# Designing a minibinder against a Pseudomonadota transcriptional regulator

The target was a transcriptional regulator from Pseudomonadota, possibly a single domain of the full protein. Its binding site lay on helices and combined a hydrophobic patch with a polar region rich in arginine.

Target sequence: MTNEVVAAHQDAMLKRLARVEGQVRGLQAMIRRGDDCEAIAQQFSASRKALDRAYQQMLMCLVEEAMLDPQQDPAATLERVRAIFTKYS

Starting minibinder, 94 residues: SYLKNLKNFYDQVEKVLGKKEADDFLSYAQTIYKKQPELIIEALSLFQQFFDKIEEDGEGEDNSEDDKEDNEDLKSALTKIAYKFVKSVGKELQ

Computed backbone of the complex, before any changes:
């Protein structure tokens, strides 16, 4: 596994997860304040989307990692990519 | 279809990486198609499925600038992955 490829994806994932963490803290504050339920639901929906984006970044890491086998058959690589999408999408 | 997916990724590579890279992408894709058409057809289909998933997640009622920017970053990352795959395979088959 190439550390440079993994490190780039890890950095992107950490930035996305930091946003989700802040959004969850914001949700807690909204709930403690007694904010309107629809406002809380809208922020909650945004947080779910942000987490999904972090998850998609992780899937890209798995896909790119699968592509790094130096003696790979391209057909075998695509089979691994299809398996990743099947398992995690 | 293959041609629709090819055009989409050509346009995305041009947008993200530039015209030279898009032309290289097309040339390598054509090389793969002539020698192993099922491989490039399936590859672009899988990449398009991922692209469509990213678009689907961005289609909510939320039109915020942050959502659009995040969506574009993910599409850019996928575009680079697709470019690297097609370039690598195309070079191997030359």
């Amino acid at each position: 596994m190439t550390n440079e490829v993994v490190a780039a994806h890890q950095d992107a994932m950490l930035k996305r997860l930091a946003r989700v963490e802040g959004q969850v803290r914001g949700l807690q504050a909204m709930i403690r304040r007694g904010d309107d339920c629809e406002a809380i639901a809208q922020q909650f929906s945004a947080s779910r989307k942000a987490l999904d984006r972090a998850y998609q970044q992780m899937l890209m890491c798995l896909v790119e990692e699968a592509m790094l086998d130096p003696q790979q058959d391209p057909a075998a690589t695509l089979e691994r990519v299809r398996a990743i999408f099947t398992k995690y999408s | 279809s293959y041609l629709k997916n090819l055009k989409n990724f050509y346009d995305q590579v041009e947008k993200v990486l530039g015209k030279k890279e898009a032309d290289d992408f097309l040339s390598y894709a054509q090389t793969i198609y002539k020698k192993q058409p099922e491989l490039i057809i399936e590859a672009l289909s899988l990449f398009q499925q991922f692209f469509d998933k990213i678009e689907e997640d961005g289609e909510g009622e939320d039109n915020s600038e942050d959502d659009k920017e995040d969506n574009e970053d993910l599409k850019s990352a996928l575009t680079k992955i697709a470019y690297k795959f097609v370039k690598s395979v195309g070079k191997e088959l030359q």

The binder met this site with its third and fourth helices. All structures and binding outcomes here were computed, and none was measured. Each round made one or two replacements in the incumbent, the best binder so far, and was judged against it. Target residues are labelled as such, and all others belong to the binder.

## Round 1

The first replacement was isoleucine 81 to phenylalanine, in helix 4, where the isoleucine rested against target Met60 and Met67. Predicted binding was far weaker, and the starting design stayed. The variant could not be placed reliably on the target, though a rigid aromatic ring may have fitted poorly among the methionines.

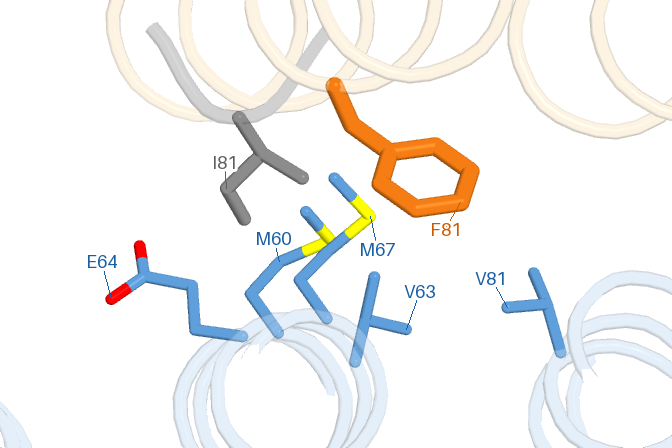
Isoleucine 81 (gray) to phenylalanine (orange), with target residues including Met60 and Met67 in blue. In every panel, a dashed line is a polar contact in that particular model; the text follows the consensus of the predictions, so the two can differ.

## Round 2

In helix 3, alanine 43 to glycine removed a methyl group that touched target Leu78. The prediction hardly moved, and alanine was retained. Glycine only grazed that leucine, and Glu42 lost its contact with it, suggesting that neither contact mattered much.

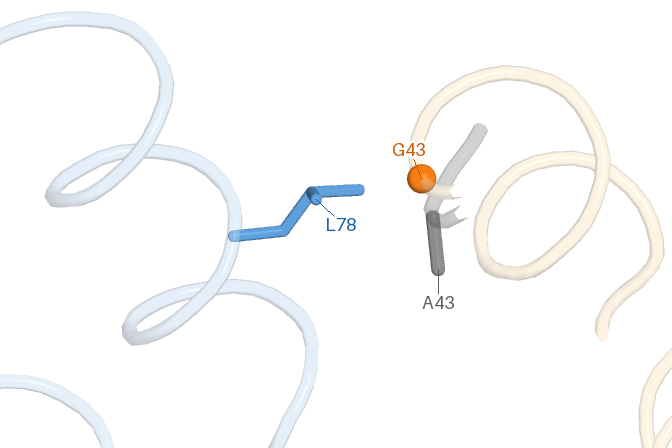
Alanine 43 to glycine, beside target Leu78.

## Round 3

Lysine 84 to leucine replaced a helix 4 residue that formed a salt bridge with target Glu64. The variant was predicted to bind worse and was dropped. Its placement was too uncertain to read contacts from, but leucine cannot pair with a carboxylate, a plausible reason for the loss.

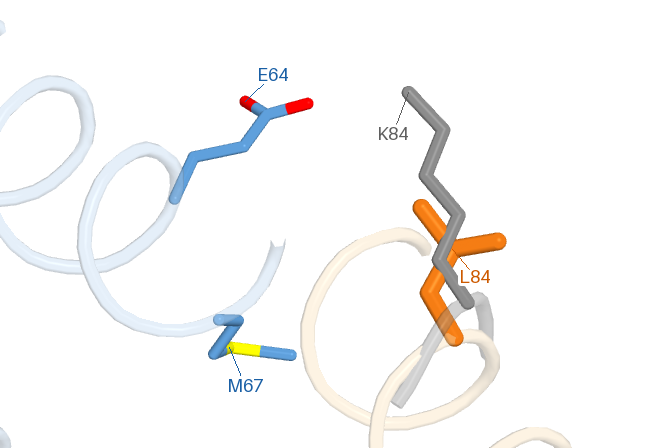
Lysine 84 to leucine, with target Glu64 and Met67.

## Round 4

Two helix 4 replacements came together: asparagine 71 to glutamate and alanine 77 to glutamine. Asn71 had no consistent partner, while Ala77 lay against target Met60. The pair came out ahead in the prediction and became the incumbent.

Glu71 formed a salt bridge with target Arg53, and Gln77 hydrogen-bonded to target Gln57 while still touching the methionine. Elsewhere, backbone hydrogen bonds newly linked Ile54 to target Arg53 and Asp62 to target Lys49, although some packing was lost. The longer side chains probably helped by reaching complementary polar groups, but their contributions could not be separated.

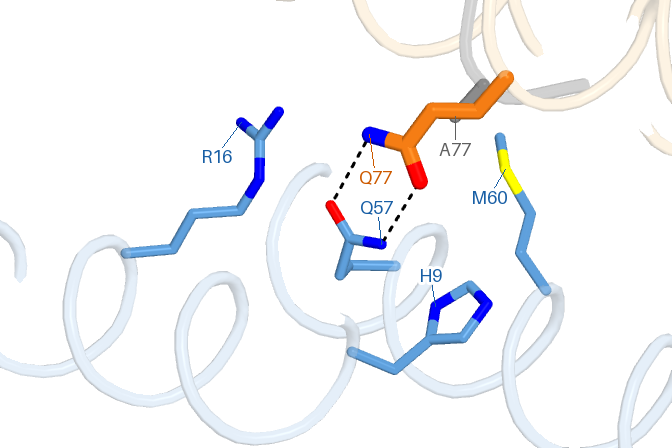
Alanine 77 to glutamine, with target His9, Arg16, Gln57 and Met60.

## Round 5

Aspartate 57 to valine altered helix 3. The aspartate hydrogen-bonded to target Gln56 and, in the starting design, sat near the similarly charged target Asp52. This replacement was predicted to stabilize the complex and was carried forward. Valine nestled against target Asp52 and Arg53, so relief of repulsion, together with new packing, probably outweighed the lost hydrogen bond.

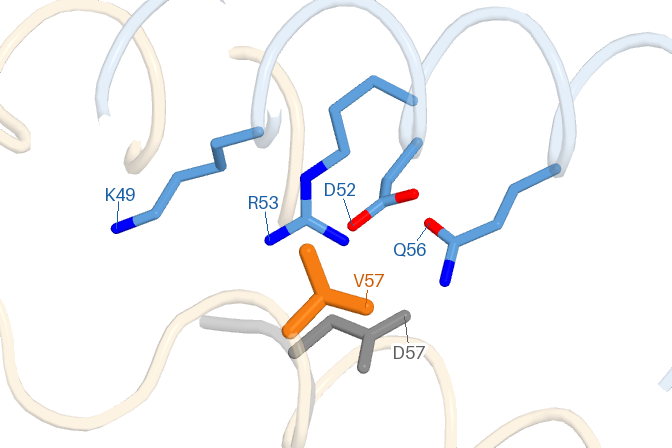
Aspartate 57 to valine, with target Lys49, Asp52, Arg53 and Gln56.

## Round 6

Serine 88 to glutamine lengthened a helix 4 side chain that had no lasting target contact. Predicted binding was about the same, so the incumbent stood. Glutamine merely brushed target Met67, apparently too lightly to matter.

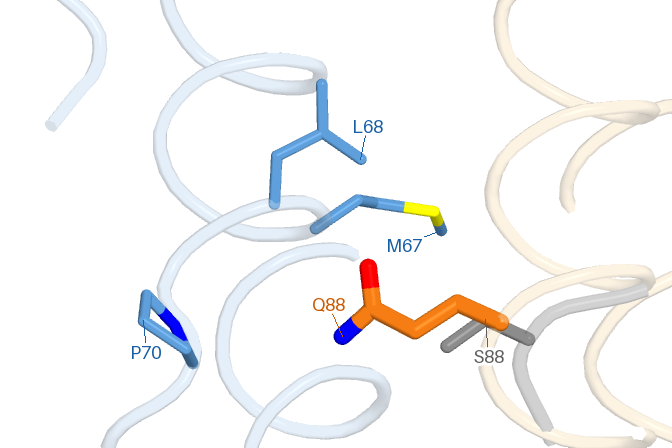
Serine 88 to glutamine, with target Met67, Leu68 and Pro70.

## Round 7

This round combined glutamine 49 to glycine, in helix 3, with lysine 84 to arginine. Gln49 had no regular partner, and Lys84 paired with target Glu64. The variant came out level in the prediction and was not adopted. Gly49 made no steady contact either, while arginine preserved the salt bridge. Set beside the earlier leucine, this suggested that either positive side chain suited position 84.

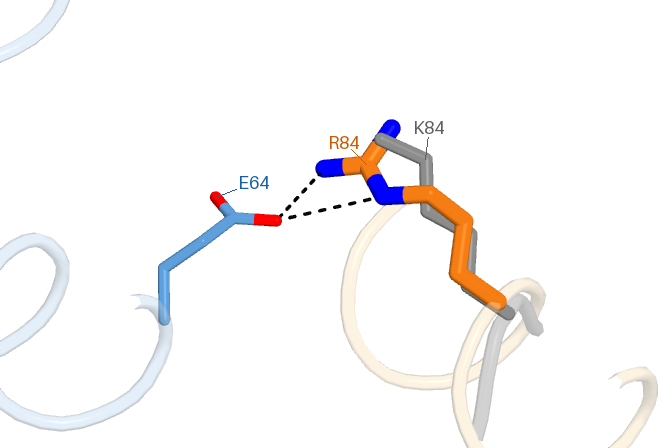
Lysine 84 to arginine, with target Glu64.

## Round 8

Isoleucine 81 to valine shortened a side chain that by then touched target Met60, Glu64 and Met67. The variant was expected to bind about equally well, and isoleucine stayed. Valine still reached target Glu64 and Met67, but both it and Leu74 lost touch with target Met60. A slightly smaller branched aliphatic residue seemed tolerable here.

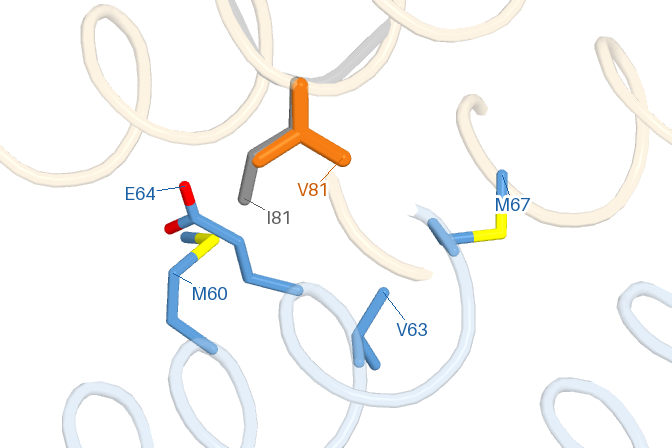
Isoleucine 81 to valine, with target Met60, Val63, Glu64 and Met67.

## Round 9

In the loop between helices 3 and 4, glutamate 59 to alanine removed a charge that only skimmed target Lys49. Predicted binding was essentially unchanged, and the replacement was set aside. Alanine had no persistent contact, and the glutamate had probably contributed little.

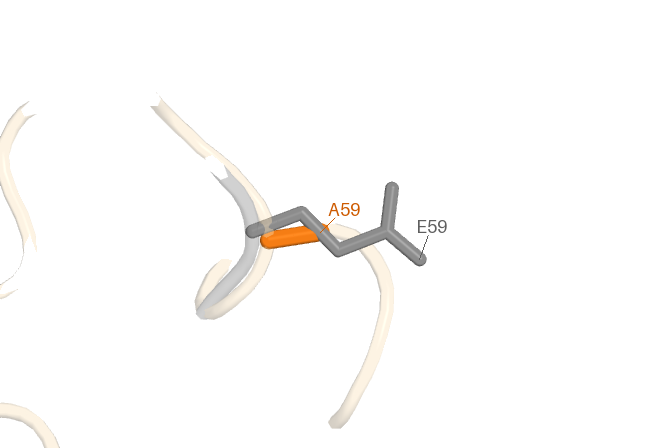
Glutamate 59 to alanine, with no target residue near enough to draw.

## Round 10

Serine 64 to aspartate added a charge in the same loop, where serine had no stable partner. The prediction showed no real difference, leaving the incumbent in place. Aspartate made glancing contact with target Ala46 and Lys49 but formed no salt bridge, which may explain why the charge brought nothing.

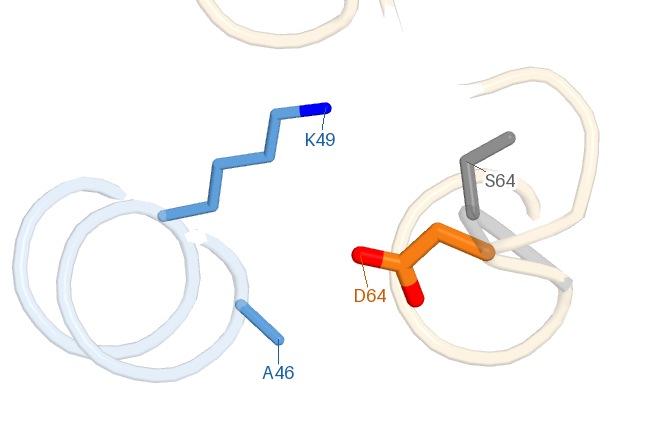
Serine 64 to aspartate, near target Ala46 and Lys49.

## Round 11

Glutamate 71 to tryptophan was paired with isoleucine 81 to histidine. Glu71 had formed a salt bridge with target Arg53, and Ile81 had contacted target Met60, Glu64 and Met67. The variant came out far behind in the prediction and was discarded.

Tryptophan leaned on the arginine without pairing charges, and histidine touched target Val63 and Glu64 but neither methionine. Ile54 and Val57 also lost their contacts with target Arg53, though others appeared elsewhere. The missing salt bridge, a polar ring in a hydrophobic spot, or both could have been responsible.

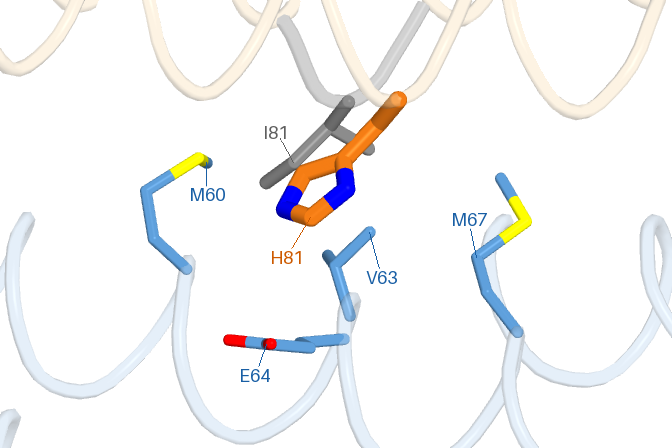
Isoleucine 81 to histidine, with target Met60, Val63, Glu64 and Met67.

## Round 12

Aspartate 70 to alanine changed a helix 4 residue that formed salt bridges with target Arg16 and Arg19 and lay against target Arg53. The result was expected to be a stronger binder and became the incumbent.

Alanine kept the contact with target Arg53, while Asp66 took up packing and a salt bridge with target Arg19. Thinning a crowded run of acidic residues may have eased repulsion within the helix and let a neighbour take over, although the contacts alone did not fully explain the gain.

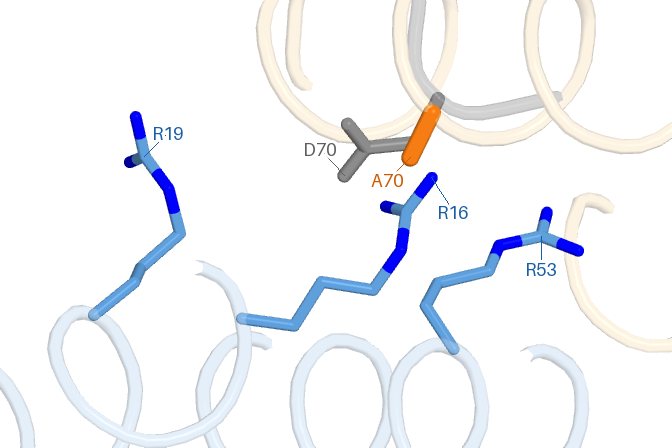
Aspartate 70 to alanine, with target Arg16, Arg19 and Arg53.

## Round 13

Isoleucine 54 to lysine, in helix 3, accompanied aspartate 67 to glycine, in helix 4. Ile54 had a backbone hydrogen bond with target Arg53, while Asp67 formed a salt bridge with that arginine and touched target Lys49. The pair was predicted to destabilize the complex greatly and was rejected.

Lys54 lay against target Met60, Gly67 had no lasting contact, and Val57 lost its contact with target Arg53. Possible causes included the lost salt bridge, added positive charge near a basic surface, and glycine's tendency to loosen helices.

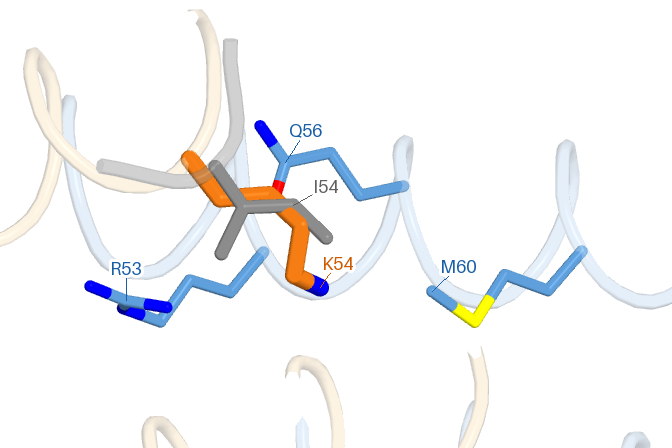
Isoleucine 54 to lysine, with target Arg53, Gln56 and Met60.

## Round 14

Lysine 80 to arginine exchanged positive residues at a helix 4 position without a steady target partner. Predicted binding stayed level, and lysine remained. Arginine found no partner either, and a new hydrogen bond between Asn63 and target Lys49 brought no evident benefit.

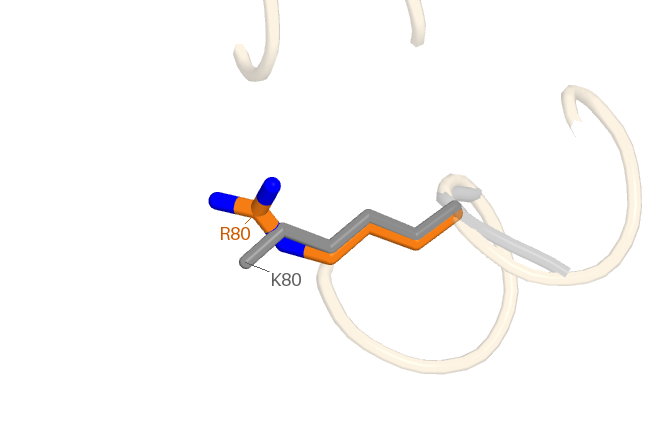
Lysine 80 to arginine, with no target residue close enough to show.

## Round 15

Glutamate 71 to aspartate shortened a side chain that both lay along target Arg53 and formed a salt bridge with it. The variant was expected to be a weaker binder, so glutamate was kept.

Aspartate preserved both interactions, so its own contacts did not explain the result. Elsewhere, Asp67 gained contacts, but the backbone hydrogen bonds from Ile54 to target Arg53 and from Asp62 to target Lys49 disappeared. The shorter reach may have pulled this polar network out of alignment.

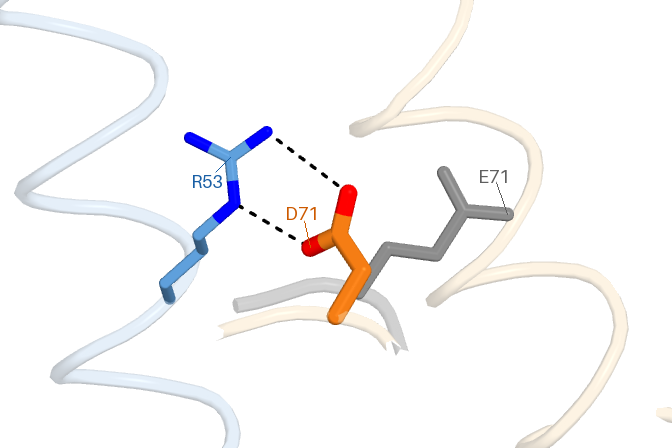
Glutamate 71 to aspartate, beside target Arg53.

## Round 16

Phenylalanine 47 to tryptophan enlarged a helix 3 ring that touched target Met67. The variant was predicted to bind about as well and was not taken forward. Tryptophan held the same contact, while Leu74 parted from target Arg16 and Lys84 lost its salt bridge with target Glu64. That bridge may therefore have been less essential than round 3 implied.

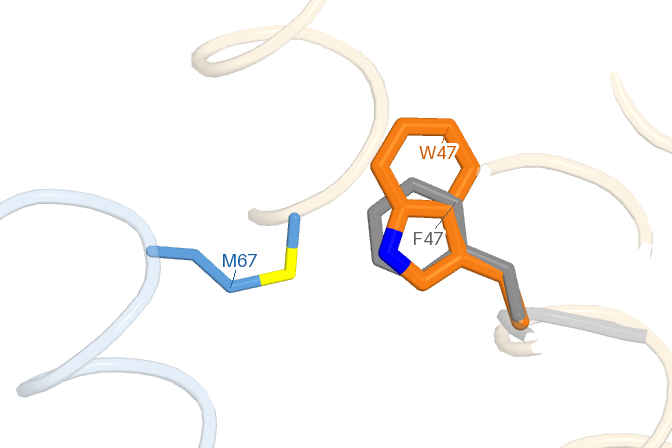
Phenylalanine 47 to tryptophan, beside target Met67.

## Round 17

Glutamate 59 to valine revisited the loop residue that lightly touched target Lys49. The prediction was much the same, and the incumbent held. Valine also just grazed the lysine, which, like the earlier alanine result, suggested a permissive position.

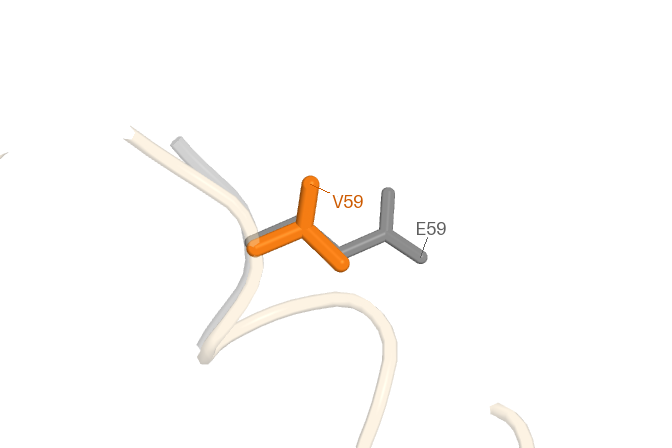
Glutamate 59 to valine, with no target residue within drawing range.

## Round 18

Aspartate 73 to leucine and isoleucine 81 to tryptophan were made together in helix 4. Asp73 had formed a salt bridge with target Arg16, and Ile81 had rested on target Met60 and Glu64. Predicted binding was weaker, and neither was kept.

Leucine scarcely reached target Ala12 and Gln57, while tryptophan spread across target Met60, Val63, Met67 and Val81. Leu74 lost contact with target Arg16 and Arg53. The bulky ring may have shifted the helix, but the lost salt bridge could equally have mattered.

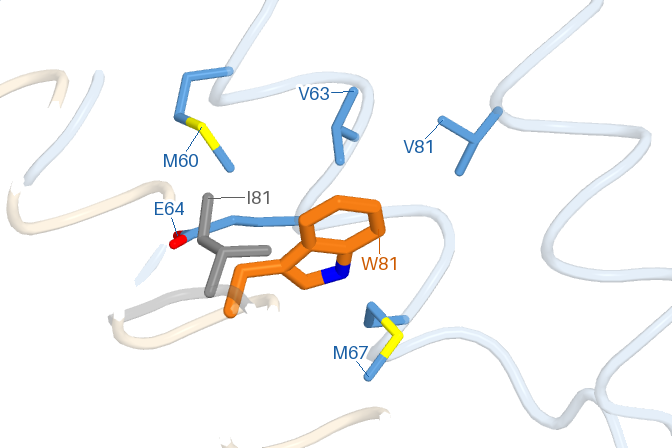
Isoleucine 81 to tryptophan, with target residues including Met60, Val63, Met67 and Val81.

## The best design and what the target wants

The best design came from round 12 and was predicted to bind far better than the start. It carried aspartate 57 to valine, aspartate 70 to alanine, asparagine 71 to glutamate and alanine 77 to glutamine.

Final sequence: SYLKNLKNFYDQVEKVLGKKEADDFLSYAQTIYKKQPELIIEALSLFQQFFDKIEEVGEGEDNSEDDKEAEEDLKSQLTKIAYKFVKSVGKELQ

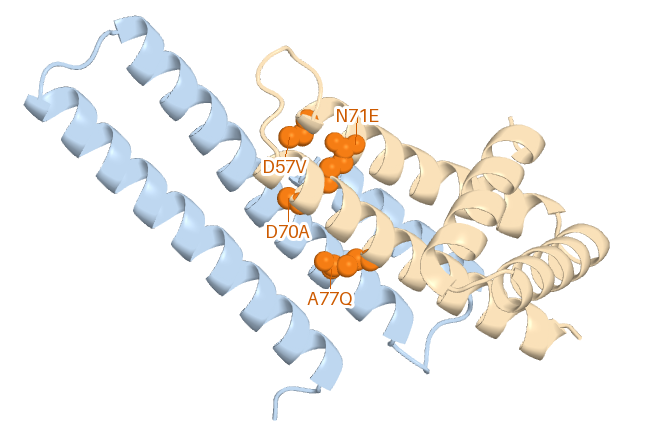
The final complex, with the target pale blue, the binder pale orange and side chains differing from the start as orange spheres.

The predictions favored a hydrophobic face beside a carefully spaced polar one. Leu39, Ala43, Leu46, Phe85 and Val89 covered the target helix bearing Pro74 and Leu78, while Phe47, Phe50, Leu74, Leu78 and Ile81 of the binder gathered around target Met60 and Met67. Most of these positions were never varied. Position 81 did best with isoleucine or valine, and every variant with a ring there fell behind, although only phenylalanine was tested alone.

On the polar side, the favored design placed Asp67 and Glu71 against target Arg53, Asp66 against target Arg19, Asp73 against target Arg16, and Gln77 against target Gln57. The predictions preferred valine at 57, alanine at 70 and a positive residue at 84, and were indifferent to the replacements tried at 59, 64, 80 and 88. They argued against shortening Glu71, placing an acid beside target Asp52, combining lysine at 54 with glycine at 67, or assuming that every acid facing an arginine helps.